# Side-chain edits in a minibinder against a Morganellaceae tail protein

The target is a tail protein from Morganellaceae, with the sequence: MQDKKPDVLVSDGCNLVIVTTPEYVKKAIEEHAQSRNHPNATLQDKGFVILSNDVGSNSETMAATPKAVKAAYDLANTANQNATKPQTKSSIKSVSGSWNVGSIISIPADLRGQVITFVRLSGLNAQHQALPVPLVDGITEQRLAGPQNNWVWLEFKFSDNSTNITVVNGNNANFVQIFYRE

The starting minibinder has the sequence: MERLTLVILKNGQIQLILAKKIEVKEDEEGKFYTVYFNDEFFPGETSIVSYRKKNVAAILIFN

Modelled complex:
């Protein structure tokens, strides 16, 4: 019984048609414009999508533009050219150690854009696992295939233009050697 | 056949892989991408890296 009533009265004795007042209509339109009737998209719900040109965005509420995709493509092409040029002229190198979670591994080379290979001990066995080095310093998560249905989870932090690698977290790290190109 | 592959993570990290194969798999935690590639330092060996789908902004595969 708390309906907004029109300002206009109708005659007695006719079929009553309640009409909306201009002020009621205006208010309803304003409420609709301010409402969630035009919701933004989320991971769970469809909706409006804002475009972003930001290649490095961590947004889950925006979509990448073709310009952002092209920027990522151009960066990848440049990095690939840089990585392949030094590797076609350089030798294979390695460093040996004993590294676990919390270790800092110093590599005397810029590894960005390379795929390097760690050797780790798993019980009585040595296993090697390749790791793509990111183009931008920071923390990254890597999952590597373990024996059959066991995945090895590792988290690395790359700093100083990839010359330092921190083993931030993971299970059964126990690294003993790293292969790379200088 | 290897294809240059760019993995763009939602945290802004970008990784380059010469991918032989990419699969979408699922476990109890959700979907993940599995990327197969050759290990340069151990010839004849296929290496595997995987990414949780929720952490990936895009995967770009080039000719």
């Amino acid at each position: 019984m708390q309906d907004k009533k029109p300002d206009v009265l109708v005659s007695d004795g006719c079929n009553l048609v309640i009409v909306t007042t201009p002020e009621y209509v205006k208010k309803a339109i304003e409420e609709h414009a301010q409402s969630r009737n035009h919701p933004n998209a989320t991971l769970q719900d469809k909706g409006f999508v804002i475009l972003s040109n930001d290649v490095g965005s961590n947004s889950e509420t925006m979509a990448a533009t073709p310009k952002a995709v092209k920027a990522a493509y151009d960066l990848a092409n440049t990095a690939n050219q840089n990585a392949t040029k030094p590797q076609t002229k350089s030798s294979i190198k390695s460093v040996s150690g004993s590294w676990n979670v919390g270790s800092i591994i110093s590599i005397p080379a810029d590894l960005r854009g390379q795929v390097i290979t760690f050797v780790r001990l798993s019980g009585l066995n040595a296993q090697h696992q390749a790791l793509p080095v990111p183009l931008v310093d920071g923390i990254t998560e890597q999952r590597l295939a373990g024996p059959q249905n066991n995945w090895v989870w590792l988290e690395f932090k790359f700093s100083d233009n990839s010359t330092n690698i921190t083993v931030v977290n993971g299970n059964n790290a126990n690294f003993v050697q790293i292969f790379y190109r200088e | 056949m290897e294809r240059l592959t760019l993995v763009i993570l939602k945290n802004g990290q970008i990784q380059l892989i010469l991918a032989k194969k990419i699969e979408v798999k699922e476990d109890e935690e959700g979907k993940f991408y599995t990327v197969y590639f050759n290990d340069e330092f151990f010839p004849g060996e296929t290496s595997i890296v995987s990414y949780r789908k929720k952490n990936v902004a895009a995967i770009l595969i080039f000719n």

All structures here are computed, and every binding outcome is a prediction drawn from them rather than a measurement.

## Q15E

The Q15E edit is predicted to destabilize the complex. In the starting design, Gln15 on the binder's second strand lies against target Pro132 and Pro134 and hydrogen bonds to Thr140 and Gln142. The mutant cannot be placed reliably, so its contacts are unknown. Glutamate probably suits this site poorly because it brings a charge and cannot donate side-chain hydrogen bonds.

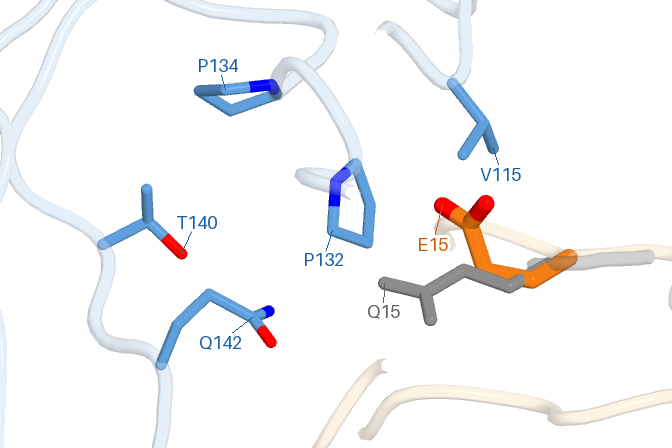
Q15E, with the old side chain in gray, the new one in orange, and target Val115, Pro132, Pro134, Thr140 and Gln142 in blue. Each close-up shows one of several predicted models, with close polar atoms joined by dashes; the discussion ignores those that don't recur across predictions.

## F42I and Y51E

Introducing F42I and Y51E into the starting design greatly lowers its predicted affinity. Binder Phe42 reaches from a loop to target Thr117, Val119, His128 and Phe179, while Tyr51 on the fourth strand only grazes target Pro132 and Gln142. No dependable binding arrangement emerges for the mutant. Losing either aromatic ring could be responsible, as could the new charge.

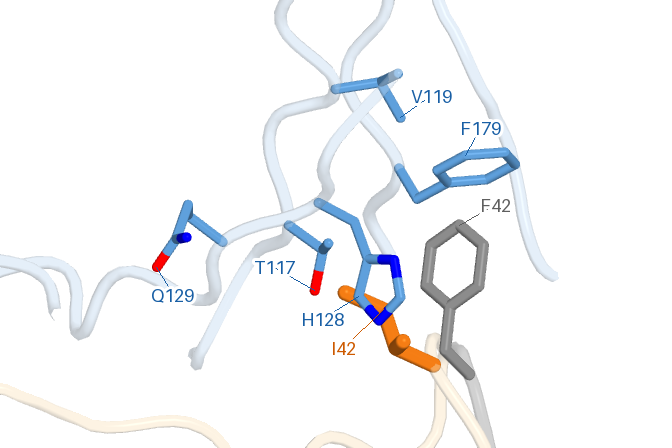
F42I, overlaid on the earlier design's pose, with target Thr117, Val119, His128, Gln129 and Phe179.

## S50G

In the S50G mutant, predicted recognition of the target improves over the starting design. This fourth-strand position keeps its backbone hydrogen bond with target Arg143 but no longer touches Trp151. Meanwhile, binder Phe32 gains contact with target Arg143 and Trp153, suggesting that removing the serine side chain lets neighbouring groups settle closer. S50G is carried forward.

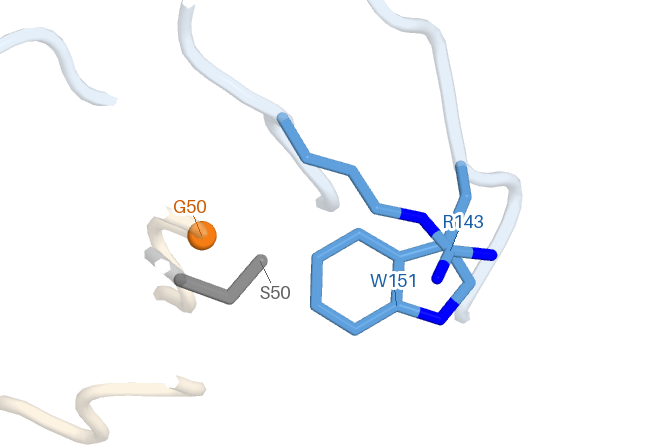
S50G beside target Arg143 and Trp151.

## G12Q and L16F

Together, G12Q and L16F strongly destabilize the modelled complex relative to the best design so far. On the binder's second strand, Gly12 brushes target Val136 and Leu16 rests against Ala79 and Leu135. Neither replacement holds a steady contact, and the binder shifts, losing hydrogen bonds to the backbone of target Val136, Gly138 and Ile139. Added bulk at either position may displace the strand.

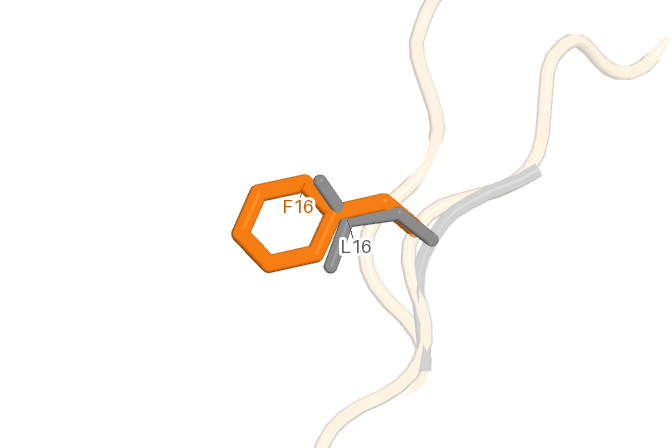
L16F, with the old binder overlaid on the new pose and no target residue near enough to draw.

## R52P

Introducing R52P sharply lowers the binder's expected affinity. Both arginine and proline touch target Trp153 from the fourth strand, but binder Phe32 loses its own contact with that ring, and other contacts rearrange. The likelier cause lies in the backbone: proline lacks an amide hydrogen and fits poorly in a strand, here one that pairs with the target.

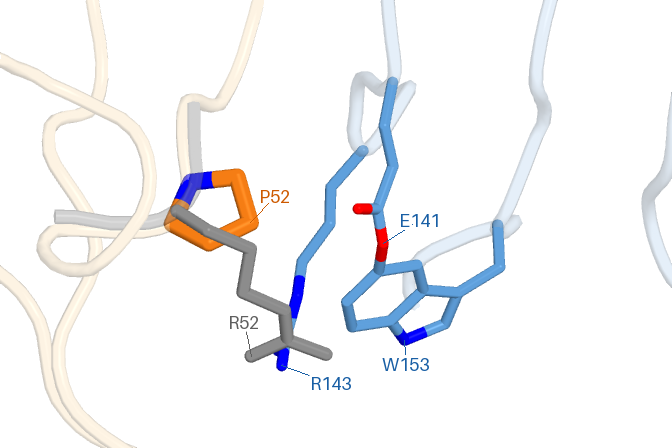
R52P with target Glu141, Arg143 and Trp153.

## F32Q and F41W

With F32Q and F41W, predicted recognition is far poorer than in the best design so far. On the binder's third strand, Gln32 offers a hydrogen bond to target Arg143 in place of aromatic packing against Arg143 and Trp153. In the binder's loop, Trp41 gains a hydrogen bond to target Thr117 but loses the phenylalanine's contacts with Ile116, Tyr180 and Arg181. The new polar bonds apparently cannot repay the lost packing, although the cost of each edit is unresolved.

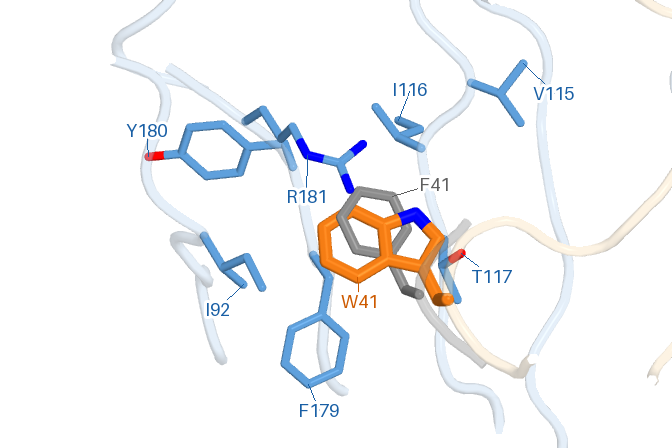
F41W among target Ile92, Ile116, Thr117, Phe179, Tyr180 and Arg181.

## E40R and I48Y

The combination of E40R and I48Y is computed to destabilize the complex. Glu40 in the binder's loop forms a salt bridge with target Arg181, whereas Arg40 bonds to it through the backbone and brings a like charge nearby. On the fourth strand, Tyr48 still touches target Ala145 and Trp151 but lacks the backbone pairing that Ile48 makes with Ala145. Either charge reversal or looser pairing could explain the decline.

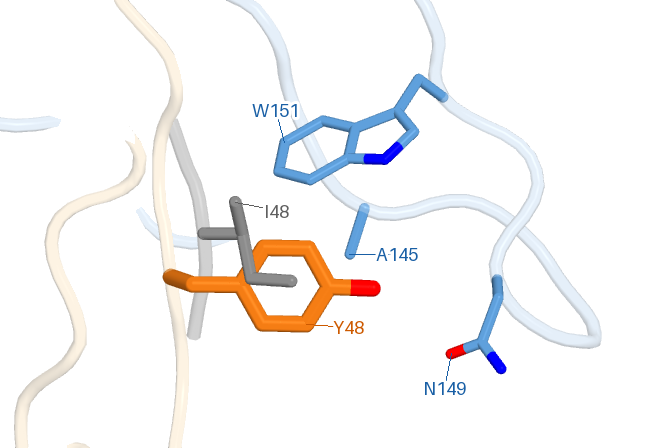
I48Y near target Ala145, Asn149 and Trp151.

## L6N and G12P

Introducing L6N and G12P lowers predicted affinity. Leu6 on the binder's first strand rests on Ala76 in a target helix, and Asn6 instead hydrogen bonds to that residue's backbone. Binder position 12 remains marginal, skimming target Leu75 rather than Val136. The loss may reflect reduced hydrophobic contact with the helix, strain from proline at the start of a strand, or both.

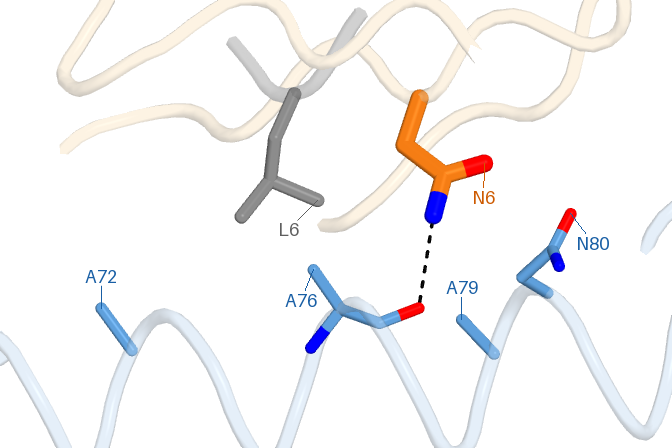
L6N with target Ala72, Ala76, Ala79 and Asn80.

## Y51G

In the Y51G mutant, modelled recognition is poorer than in the best design so far. Binder Tyr51 lies against target Gln142, while glycine makes no lasting contact, and binder Phe32 also parts from target Trp153. This single edit indicates that the tyrosine contributes despite its small footprint, perhaps by steadying the fourth strand as well as covering Gln142.

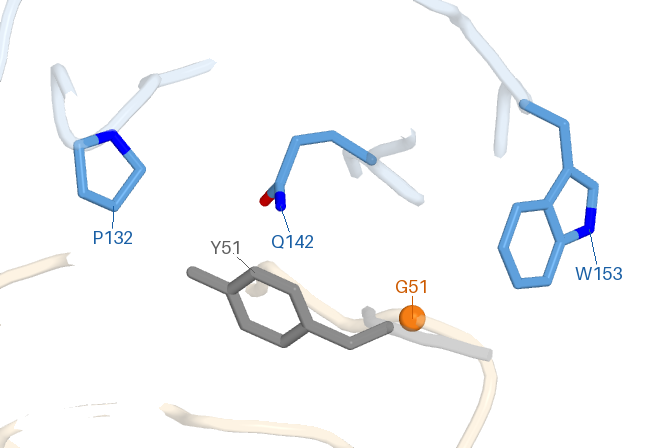
Y51G with target Pro132, Gln142 and Trp153.

## T34D and E40P

T34D and E40P together are predicted to stabilize the complex. On the binder's third strand, Asp34 trades threonine's contact with target Trp151 for a salt bridge to Arg143. In the loop, Pro40 gives up the salt bridge to target Arg181 but bonds to it through the backbone and rests against Val115.

An acid at position 40 therefore appears dispensable in this setting. The gain may come from the new charge pair or from proline stiffening the loop. Both edits are carried forward alongside S50G.

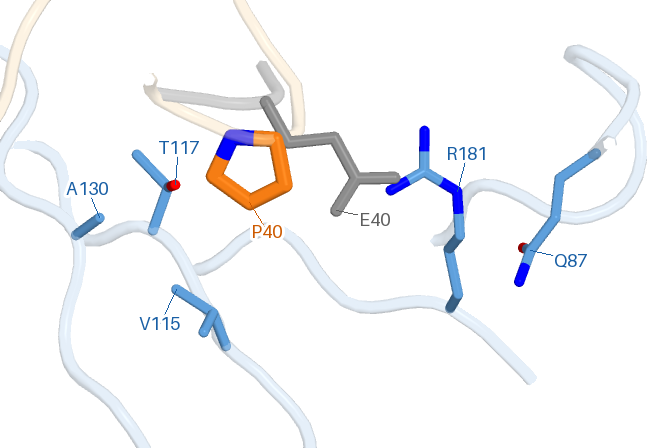
E40P among target Gln87, Val115, Thr117, Ala130 and Arg181.

## L4V

Introducing L4V keeps expected affinity about the same. Leu4 on the binder's first strand touches target Ala76 and Asn80, while the shorter valine reaches only Asn80. Binder Leu16 also loses contact with target Leu135. The site seems to tolerate a smaller hydrophobic residue, but the edit is not retained.

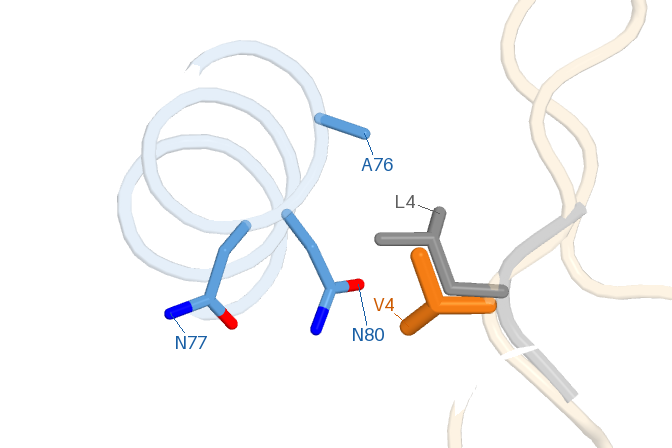
L4V beside target Ala76, Asn77 and Asn80.

## F32L and I48L

With F32L and I48L, predicted recognition roughly equals that of the best design so far. Binder Leu32 keeps the contact with target Trp153 but not Arg143. Binder Leu48 stays against target Trp151 and exchanges a hydrogen bond to Gln129 for backbone pairing with Ala145. These conservative edits may each be neutral or may offset one another, and neither is kept.

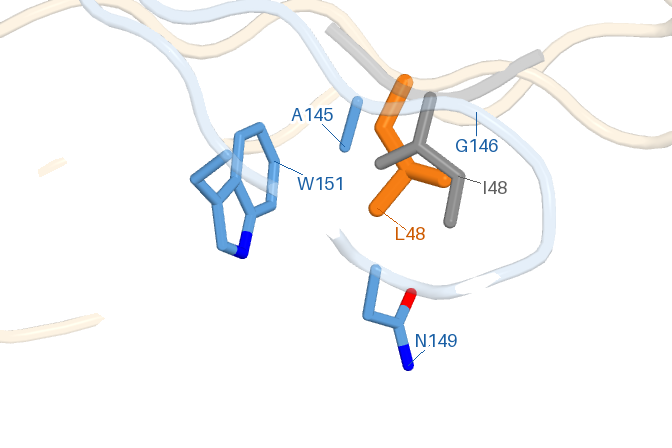
I48L with target Ala145, Gly146, Asn149 and Trp151.

## L16I and F41W

Combining L16I with F41W greatly destabilizes the modelled complex. Binder Ile16 preserves leucine's contacts with target Ala79 and Leu135. Binder Trp41 again hydrogen bonds to target Thr117 while losing Ile116 and Arg181. Both mutants containing F41W fare badly, which suggests that tryptophan is too large for this site, though the edit is never tested alone.

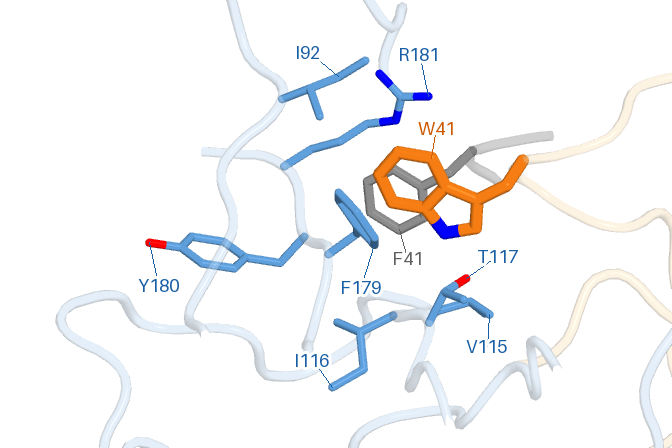
F41W with target Ile92, Val115, Ile116, Thr117, Phe179, Tyr180 and Arg181.

## S47T and Y51D

Introducing S47T and Y51D steeply lowers computed affinity. On the binder's fourth strand, Ser47 hydrogen bonds to the backbone of target Ala130, and Tyr51 lies against target Gln142. The mutant's placement is too uncertain for contacts to explain the result. The decline agrees with the other replacements of Tyr51, but the branched threonine may also contribute.

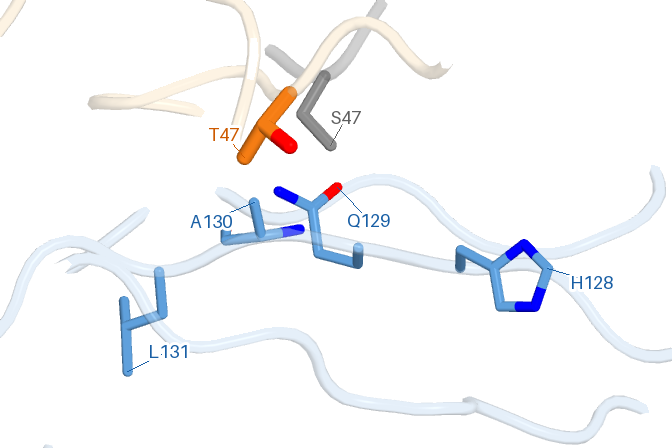
S47T, superimposed on the earlier design's pose, with target His128, Gln129, Ala130 and Leu131.

## Q13V and L16R

In the mutant carrying Q13V and L16R, predicted recognition improves over the best design so far. On the binder's second strand, Val13 forgoes glutamine's hydrogen bonds to the backbone of target Val136 and Asp137 but stays against Pro134 and Gly138. Binder Arg16 leaves target Ala79 and Leu135, touching Ala83 and hydrogen bonding to the backbone of Asn82 and Gly113.

The binder shifts, bringing its Leu4 and Leu6 onto target Ala83 and Ala79, and its Tyr51 gains a hydrogen bond to target Gln142. Valine's preference for strands and arginine's reach may both favor this arrangement. The two edits are carried forward.

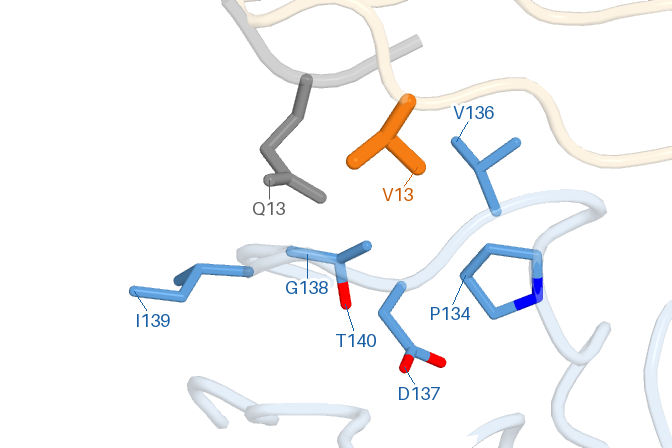
Q13V beside target Pro134 and the stretch from Val136 to Thr140.

## G50T and F62Y

G50T and F62Y together are predicted to destabilize the complex severely. Binder Thr50 keeps the backbone bond with target Arg143 and adds a side chain against it. On the fifth strand, Phe62 lies on target Ala79 and Asn80, whereas Tyr62 scarcely reaches Asn80, and binder Leu4 and Leu6 lose their contacts with target Ala83 and Ala79. Crowding at position 50 would fit the benefit of S50G, but weaker helix packing is also plausible. Neither edit is kept.

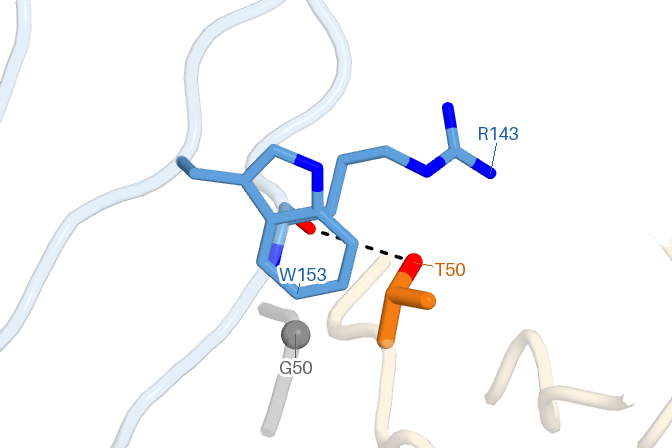
G50T next to target Arg143 and Trp153.

## What the target wants from a binder

The best design overall combines Q13V, L16R, T34D, E40P and S50G, and is predicted to bind far better than the start, with a confidently modelled interface.

Its sequence is: MERLTLVILKNGVIQRILAKKIEVKEDEEGKFYDVYFNDPFFPGETSIVGYRKKNVAAILIFN

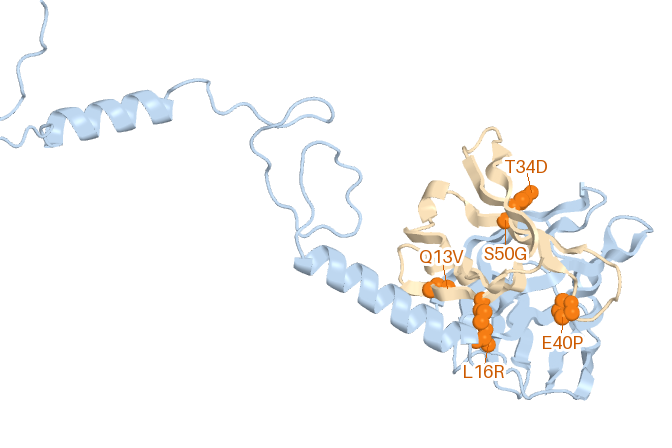
The final complex, with the target in pale blue, the binder in pale orange, and side chains that differ from the start as orange spheres.

The predictions favor a binder that pairs its backbone with the target at two places: Ile14 with target Leu135, and Ile48 and Gly50 with target Ala145 and Arg143. Around these pairings they favor neutral glutamine at binder position 15, glycine at 50 and tyrosine at 51, each supported by a single edit. Paired edits support valine at 13 with arginine at 16, and aspartate at 34, facing target Arg143, with proline at 40.

Hydrophobic packing completes the modelled interface. Binder Phe41 and Phe42 cover the patch around target Thr117 and Phe179, Phe32 meets target Trp153, and Leu4, Leu6 and Phe62 line the target helix. Similar nonpolar residues appear acceptable at position 4, and at 32 and 48 together.

The predictions disfavor glutamate at 15, proline at 52 and removal of the ring at 51. Less certainly, because the edits come in pairs, they also disfavor tryptophan at 41, threonine at 50, replacement of Gly12, and more polar side chains at 6, 32 and 62.